A phenylalanine in a loop, with two methionines close by, marks this site on the alkaline proteinase inhibitor/outer membrane lipoprotein Omp19 domain-containing protein of Histidinibacterium lentulum. The binder is a nanobody. All structures and binding effects here are computed predictions, with no experiment behind them.

Target sequence: MAQPVAGAPPQGTAPAPASLQERLSGSRLDLREQGGDAEPMTMLLNADGTSQTSVAGLTLTARWQATGDQLCQTDVRFMGMPSDDPSPQCVRVAVSGDRITMTGPGSDGDPETMTGTITPL

Starting nanobody: QVQLVESGGGLVQAGGSLRLACIASGRIDDSFVMAWFRQAPGKEREFVAAIFLSNDNTYYGESVKGRFTISRDNAKNTVYLQMNRLKPEDTAVYFCAATDVNKVFPSFLKFYFFWGQGTQVTVSS

Predicted starting complex, target first:
């Protein structure tokens, strides 16, 4: 039986990333809230597992990991100050092409959503 | 809600000093970071200084480090920016800002800043 040509990736259809981690590693995310007052943000998700988020000129740094459809950050520091809560801080992620949607718990318990783009670093 | 009003701007000669004040009204507690930003004509807004109300830790933009000092009063309703050895490059509108860190940390997705209206600082040679 000849191996189907599908064993080699088609030129017009790259294989789906094996994981969210693979898709986001070495990427820049530019995120905003549609119709809302949240500040736009830029996240850098470095391949070495570090992250940097910039918002209004302020900096949040962390280690990041993606498992399943969740992106989690640990060792979070805001302007260098560590968080009082050392637990992982996670959001649910949906990716479609170069578009990304992130959803996490709001301060009032309702989900809060940011959307934007993924580009290579 | 929080409202922020800046004062203390003006015209000063290079090498001089100014002290800006930001008076906050509304509910401000230890979970807030208070900050100063500035914007010169034709440039993007630049971070200047921040103070964490929980512990009085302070942070400075590289261009002002060593010359500017952020502080606050014991009532936590006024934040100051002492600006020394002013240069013409410090000419800008200075904005007070505040953000509640507790609303950031549940998910890191949303940062909400309260902004003042700004106060003009002009440094002449």
């Amino acid at each position: 039986m000849a191996q189907p040509v599908a064993g080699a990736p088609p030129q017009g259809t790259a294989p789906a990333p094996a994981s969210l981690q693979e898709r986001l590693s070495g990427s820049r995310l530019d995120l905003r809230e549609q119709g809302g007052d949240a500040e736009p943000m830029t996240m850098l998700l470095n391949a070495d597992g570090t992250s940097q988020t910039s918002v209004a000129g302020l900096t949040l740094t962390a280690r990041w990991q993606a498992t399943g459809d969740q992106l989690c950050q640990t060792d979070v520091r805001f302007m260098g100050m560590p968080s009082d809560d050392p637990s992982p801080q996670c959001v649910r992620v949906a990716v479609s092409g170069d578009r990304i949607t992130m959803t996490g718990p709001g301060s009032d318990g309702d989900p809060e959503t940011m959307t934007g783009t993924i580009t290579p670093l | 809600q929080v409202q922020l009003v800046e004062s203390g701007g003006g015209l000063v000669q290079a090498g001089g000093s100014l002290r800006l004040a930001c008076i906050a009204s509304g509910r401000i507690d230890d979970s807030f970071v208070m900050a100063w930003f500035r914007q010169a004509p034709g440039k993007e807004r630049e971070f200047v200084a921040a103070i964490f109300l929980s512990n009085d830790n302070t942070y400075y933009g590289e261009s002002v480090k060593g010359r500017f000092t952020i502080s606050r009063d014991n009532a936590k309703n006024t934040v100051y920016l002492q600006m020394n050895r002013l240069k013409p490059e410090d000419t800008a509108v200075y904005f007070c800002a505040a953000t509640d860190v507790n609303k950031v940390f549940p998910s890191f997705l949303k940062f909400y800043f309260f902004w003042g209206q700004g106060t003009q600082v002009t440094v002449s040679s």

That phenylalanine is the target's Phe78, which the nanobody initially touches with all three CDR loops. Numbering is sequential along each chain, following no antibody scheme. Changed residues always belong to the binder, and the residues they contact belong to the target. Each round is compared with the baseline, the best design so far.

## Round 1

In CDR3, Thr99 has no steady contact, while Lys110 forms a salt bridge with target Glu33. Would T99V+K110E make the binder better?

Result: Probably not; predicted binding is worse. Val99 reaches Phe78, but Glu110 gives up the salt bridge and sits near the like-charged Glu112. Repulsion may outweigh the new hydrophobic contact in this setting. The baseline stays.

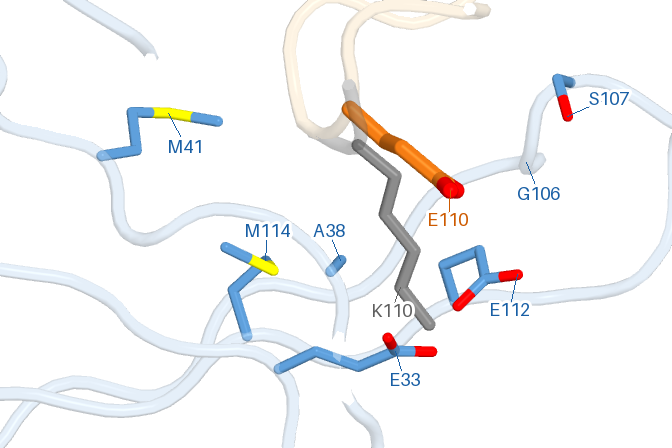
K110E near target Glu33 and Glu112, with the old side chain gray, the new one orange and target residues blue. Throughout, dashed lines are the polar contacts of just the one model drawn; the discussion ignores those that don't recur across predictions.

## Round 2

Also in CDR3, Phe108 rests on target Gln89, and Tyr112 on Asp37 and Ala38. Predict the direction in which F108V+Y112K shifts affinity.

Result: Downward; affinity likely drops. Val108 only grazes Pro105, and Lys112 only grazes Asp37. Two rings are removed with little in return, which may explain the loss. Neither change is kept.

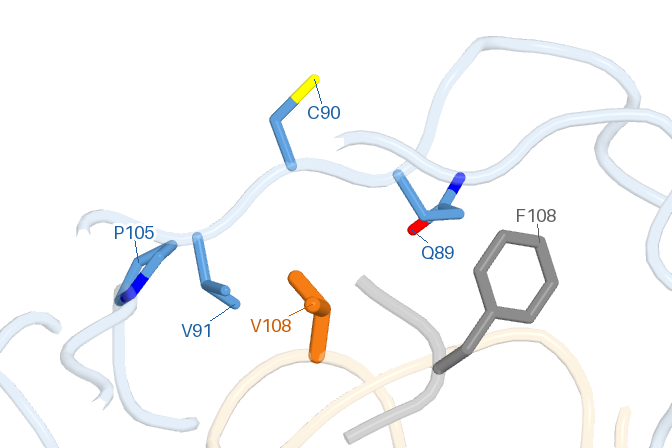
F108V near target Gln89 and Pro105, with the old binder laid onto the new pose.

## Round 3

CDR3's Pro106 brushes target Gln89 and Pro105, and Lys110 still pairs with Glu33. How does P106R+K110E stack up against the baseline on predicted binding?

Result: Ahead of it, and both changes carry forward. Arg106 hardly touches the target, but Glu110 now hydrogen-bonds to the backbone of target Ser107. Binder Val104 gains contact with Leu60 and a backbone hydrogen bond to Gln89. Since K110E also appeared in a losing pair, removing the rigid proline may be what lets the loop settle differently.

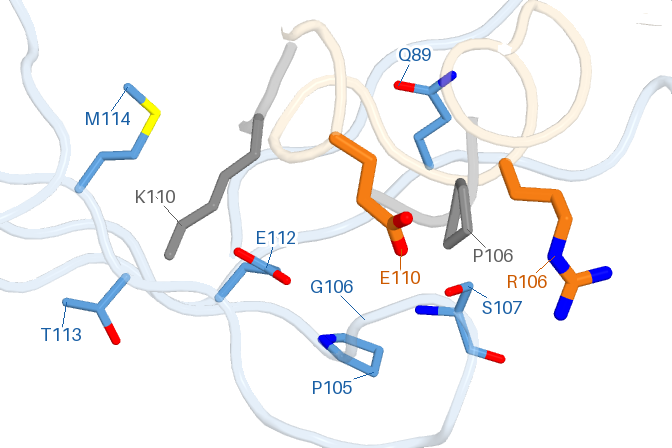
P106R+K110E near target Gln89, Gly106, Ser107 and Glu112.

## Round 4

In CDR3, Lys103 lies against target Ser107, while the binder's own Ser107 skims Gln89 and Pro105. Would K103R+S107T improve binding?

Result: Probably not; it looks far worse in the model. Arg103 hydrogen-bonds to target Ser107 and Thr107 meets Pro105, but binder Phe108 loses Met102 and Phe111 loses Leu58. The added bulk may dislodge these hydrophobic contacts. The pair is dropped.

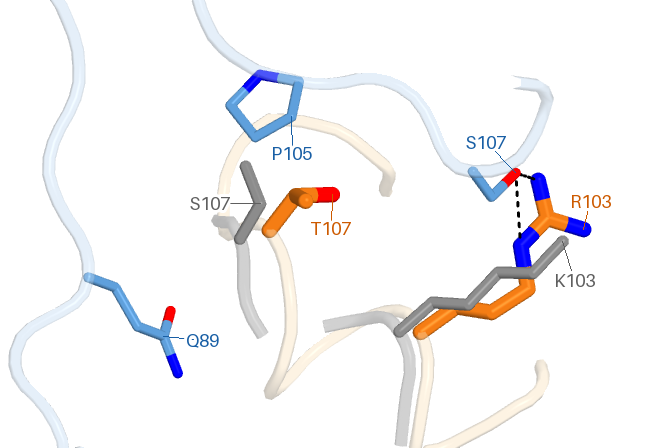
K103R+S107T near target Pro105 and Ser107.

## Round 5

CDR2's Tyr59 lies on target Met79 and hydrogen-bonds to its backbone. CDR3's Phe111 sits among Thr53, Val55, Leu58, Leu60 and Phe78. Which way does Y59Q+F111Y move affinity?

Result: Sharply downward, by prediction, so the baseline holds. Gln59 keeps the hydrogen bond, but the pose shifts and Tyr111 has no steady contact. A hydroxyl may be costly in so nonpolar a patch, though Y59Q could share the blame.

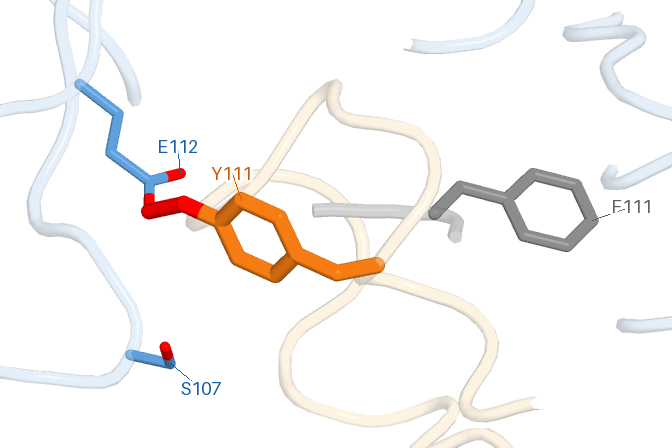
F111Y with target Ser107 and Glu112, the old binder laid onto the new pose.

## Round 6

Binder Ser107 makes only glancing contact, whereas Leu109 in CDR3 lies on target Val91, Met102, Thr103, Glu112 and Met114. How does S107R+L109V compare with the baseline?

Result: Far behind it in predicted binding, and it is discarded. Arg107 hydrogen-bonds to the Gly106 backbone, but the shorter Val109 retains only Val91 and Met114. Binder residues 104, 105 and 108 lose their backbone hydrogen bonds to Gln89, suggesting that the loop is unseated.

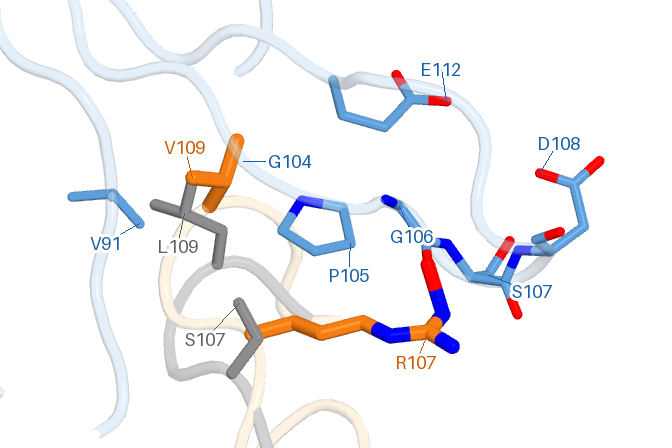
S107R+L109V near target Val91, Pro105 and Gly106.

## Round 7

Thr99 now grazes target Phe78, and Tyr112 has no steady partner. Would T99V+Y112K make the binder better?

Result: Probably, yes; predicted binding improves and this becomes the baseline. Val99 sets a nonpolar side chain against Phe78, and Lys112 forms salt bridges with target Glu33 and Glu112. Both changes lost earlier in other pairings. With Lys110 gone, Lys112 plausibly supplies the positive charge this acidic patch suits.

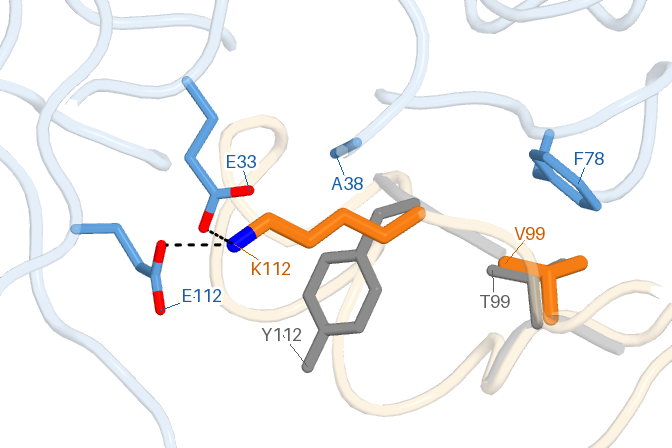
T99V+Y112K near target Phe78, Glu33 and Glu112.

## Round 8

Phe108 now nestles among target Met41, Met43, Gln73, Gln89, Val91 and Met102. Phe111 covers Val55, Leu58, Leu60 and Phe78. Predict how F108Y+F111V shifts affinity.

Result: Downward; affinity likely drops steeply. Tyr108 hydrogen-bonds to Gln73 but leaves Val91 and Met102. Val111 gains a backbone hydrogen bond to Glu39 but keeps only Val55 from its patch. The polar gains seem poor payment for the lost packing, and the baseline stays.

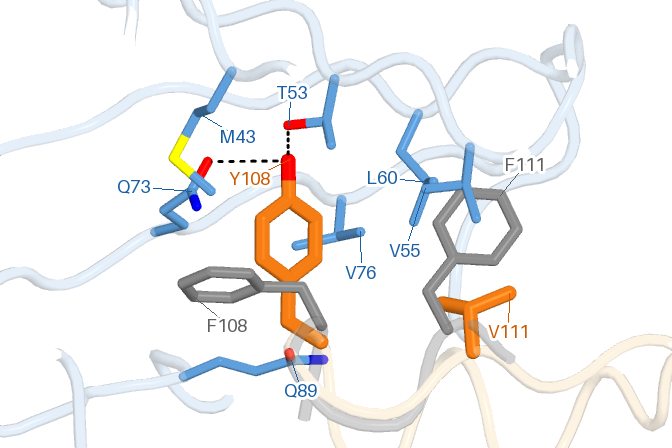
F108Y+F111V near target Met43, Val55, Leu60 and Gln73.

## Round 9

Lys103 hydrogen-bonds to target Ser107, and Phe111 occupies its hydrophobic patch. Where does K103G+F111Y stand against the baseline?

Result: Far behind on predicted binding, so neither change is kept. Gly103 scarcely reaches Ser107. Tyr111 stays in the patch this time, trading Leu58 for Met41, while binder Lys112 loses its bridge to Glu33. The hydroxyl is again suspect, although glycine could also loosen the loop.

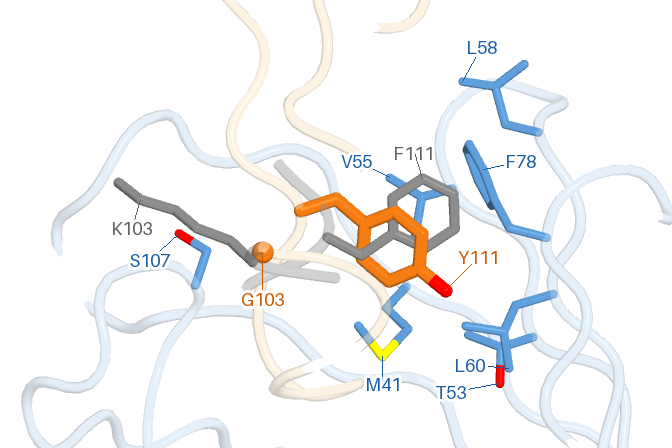
K103G+F111Y near target Ser107, Met41, Val55 and Leu60.

## Round 10

CDR2's Phe52 touches target Phe78, Met79 and Met81, and Phe111 meets Phe78 as well. Would F52L+F111W improve the binder?

Result: Probably not; modelled binding is worse, and the baseline stands. Leu52 lets go of Phe78. Trp111 keeps its patch and adds Met41, Thr53 and Thr59, yet binder Phe108 loses Met102 and Lys112 loses Glu33. The larger ring may gain contact at its neighbours' expense.

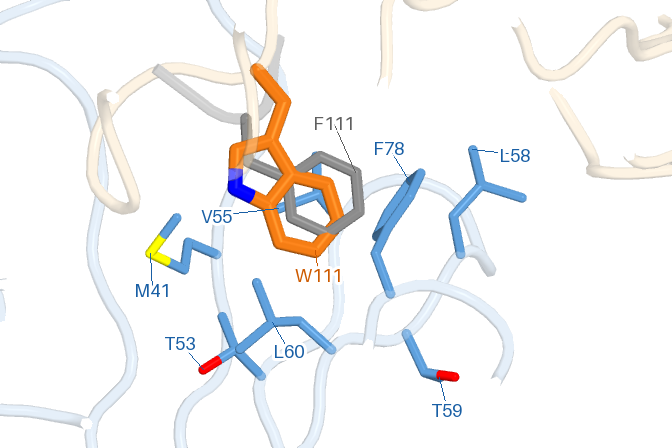
F111W among target Met41, Thr53, Val55, Leu58, Thr59, Leu60 and Phe78.

## Round 11

Lys103 still contacts target Ser107, and Phe111 spans Val55, Leu58, Leu60 and Phe78. In which direction does K103Y+F111L take affinity?

Result: Far downward, the model predicts. Tyr103 stays against Ser107, but Leu111 holds only Val55. Hydrophobicity alone seems insufficient here without the reach of a ring. The pair is set aside.

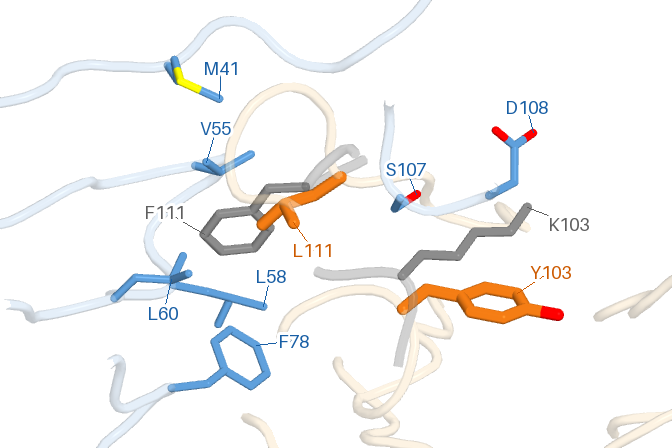
K103Y+F111L near target Ser107, Val55, Leu58 and Leu60.

## Round 12

Phe52 lies on the target's Phe78 loop, and binder Ser107 brushes Gln89 and Pro105. How does F52Y+S107A stack up against the baseline?

Result: Far behind it in the prediction, and it is not kept. Tyr52 retains its contacts and adds a hydrogen bond to the Phe78 backbone, while Ala107 touches Gly106. Binder Phe111 loses Leu58, but the contacts do not explain so large a drop.

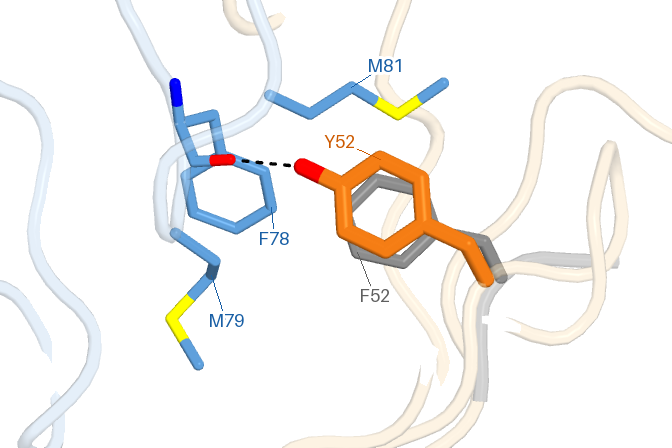
F52Y beside target Phe78, Met79 and Met81.

## Round 13

CDR3's Phe105 rests on target Val76, Phe78, Pro82 and Ser83, and Leu109 on the patch around Met102. Would F105M+L109G make the binder better?

Result: Probably not; predicted binding is much worse. Met105 touches only Val76 and Gln89, and Gly109 barely reaches Met41 and Met114. The pose shifts and backbone hydrogen bonds to Gln89 disappear, probably because two hydrophobic supports shrink at once. The baseline remains.

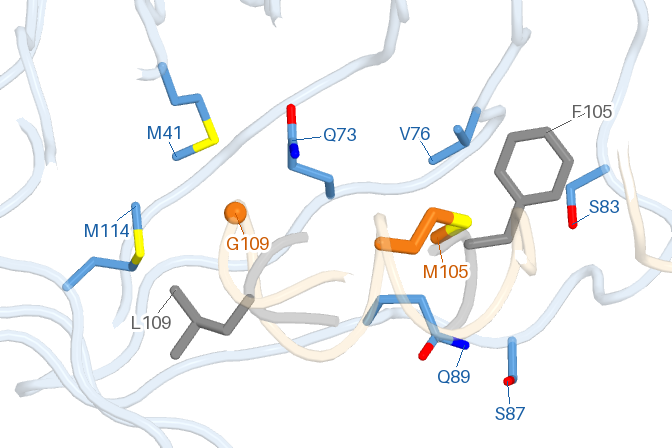
F105M+L109G near target Val76, Gln89 and Met114, with the old binder laid onto the new pose.

## Round 14

Phe52 contacts target Phe78, Met79 and Met81, while binder Ser107 sits lightly by Pro105. Predict the effect of F52W+S107I on affinity.

Result: Downward; affinity likely falls a long way. Trp52 loses Met79, and Ile107 presses on Pro105 and Gly106. Binder Val33 leaves Phe78, and Val104 and Phe108 lose their backbone bonds to Gln89. Either bulkier residue could be crowding the fit, and neither is kept.

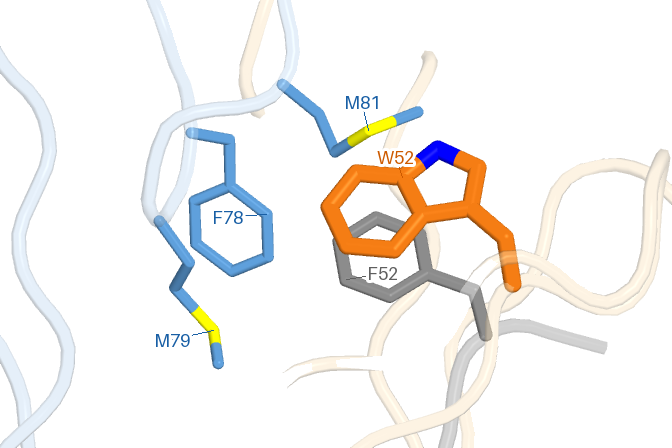
F52W beside target Phe78, Met79 and Met81.

## Round 15

Glu110 hydrogen-bonds to the target's Ser107 backbone but lies near the like-charged Glu112. Phe111 fills its usual patch. How does E110Y+F111V compare with the baseline?

Result: Far behind it on computed binding, so it is dropped. Tyr110 rests on Ala38 and Glu112, shedding both the repulsion and the hydrogen bond. Val111 again packs only against Val55, a loss that could mask any relief from removing the charge.

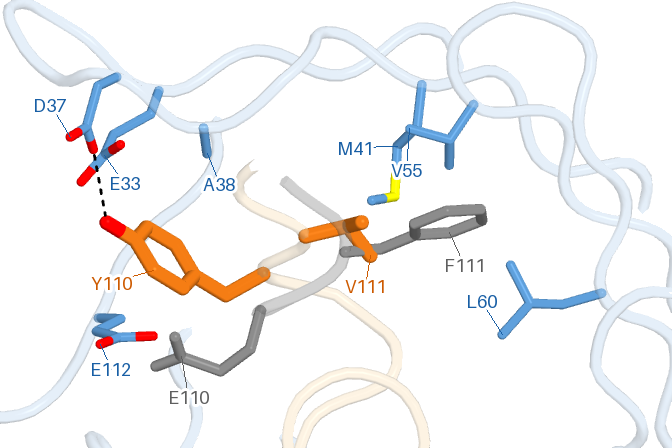
E110Y+F111V near target Ala38, Glu112 and Val55.

## Round 16

Lys103 hydrogen-bonds to target Ser107, and Phe105 reaches Val76, Phe78, Pro82 and Ser83. Would K103T+F105T improve binding?

Result: Probably not; it looks far worse in the model. Thr103 touches Ser107 without the hydrogen bond, and Thr105 loses Phe78 and Pro82. A small polar residue seems a poor substitute for the ring on this surface. The baseline holds.

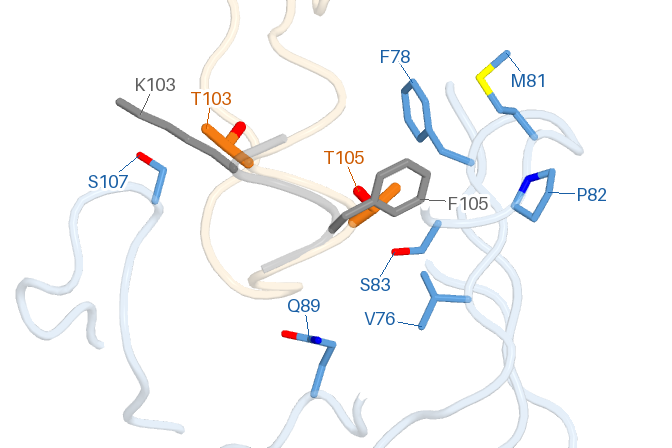
K103T+F105T near target Ser107, Val76, Phe78 and Pro82.

## Round 17

Val99 touches target Phe78, and Phe108 sits in the pocket lined by Met41, Met43, Val91 and Met102. Which way does V99L+F108N shift affinity?

Result: Steeply downward, by prediction. Leu99 still meets Phe78, but Asn108 contacts only Gln89, hydrogen-bonding to its backbone. Vacating the hydrophobic pocket is the likelier cause, and the pair is rejected.

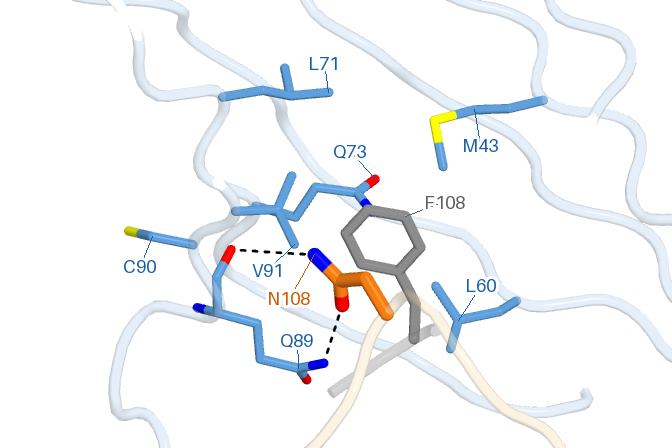
F108N near target Met43, Gln73, Gln89 and Val91.

## Round 18

Lys103 hydrogen-bonds to target Ser107, and CDR3's Phe113 lies on Val55, Ala56 and Leu58. How does K103A+F113L stack up against the baseline?

Result: Ahead of it on predicted binding, and both changes are kept. Ala103 has no steady contact, and Leu113 retains Val55 and Ala56. Binder Phe111 adds Thr53, and framework Arg45 regains a salt bridge with Glu39. The smaller residues may let their neighbours settle, though the contacts do not clearly explain the gain.

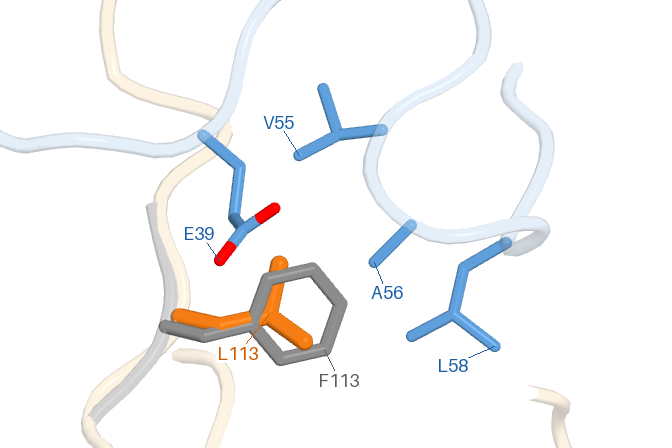
F113L near target Glu39, Val55, Ala56 and Leu58.

## What the target wants

The best design carries T99V+K103A+P106R+K110E+Y112K+F113L. It is predicted to bind far better than the start, with a confidently modelled interface.

Final nanobody: QVQLVESGGGLVQAGGSLRLACIASGRIDDSFVMAWFRQAPGKEREFVAAIFLSNDNTYYGESVKGRFTISRDNAKNTVYLQMNRLKPEDTAVYFCAAVDVNAVFRSFLEFKLFWGQGTQVTVSS

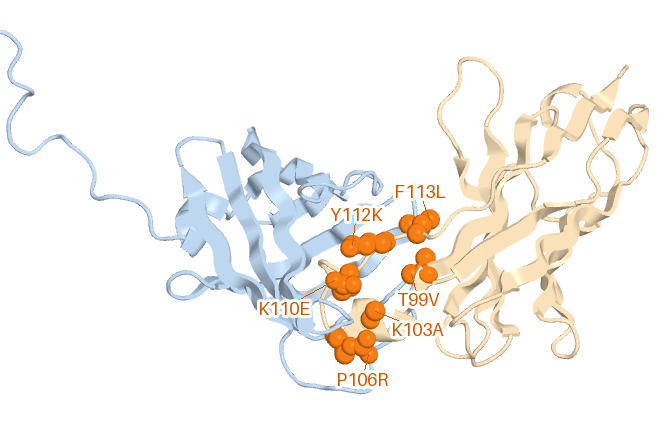
The final complex, with the target pale blue, the binder pale orange and side chains that differ from the start as orange spheres.

Changes came in pairs, so preferences at single positions are inferences. The predictions favor four hydrophobic anchors in CDR3: Phe105 on target Val76, Phe78 and Pro82; Phe108 against Met43, Val91 and Met102; Leu109 on Val91, Met102 and Met114; and Phe111 across Val55, Leu58, Leu60 and Phe78. Backbone hydrogen bonds from binder residues 104, 105 and 108 to target Gln89 appear to hold the loop in place.

Around the anchors, the predictions favor binder Phe52 and Val99 against target Phe78, and Lys112 between the target's Glu33 and Glu112. Arg106 and Glu110 are favored as a pair, as are the smaller Ala103 and Leu113.

They argue against shrinking the anchors or adding polar groups to them, and against replacing binder Phe52 or Ser107, since every variant that did so fell behind. A new hydrogen bond or a wider contact is not expected to help if it costs the hydrophobic core its fit.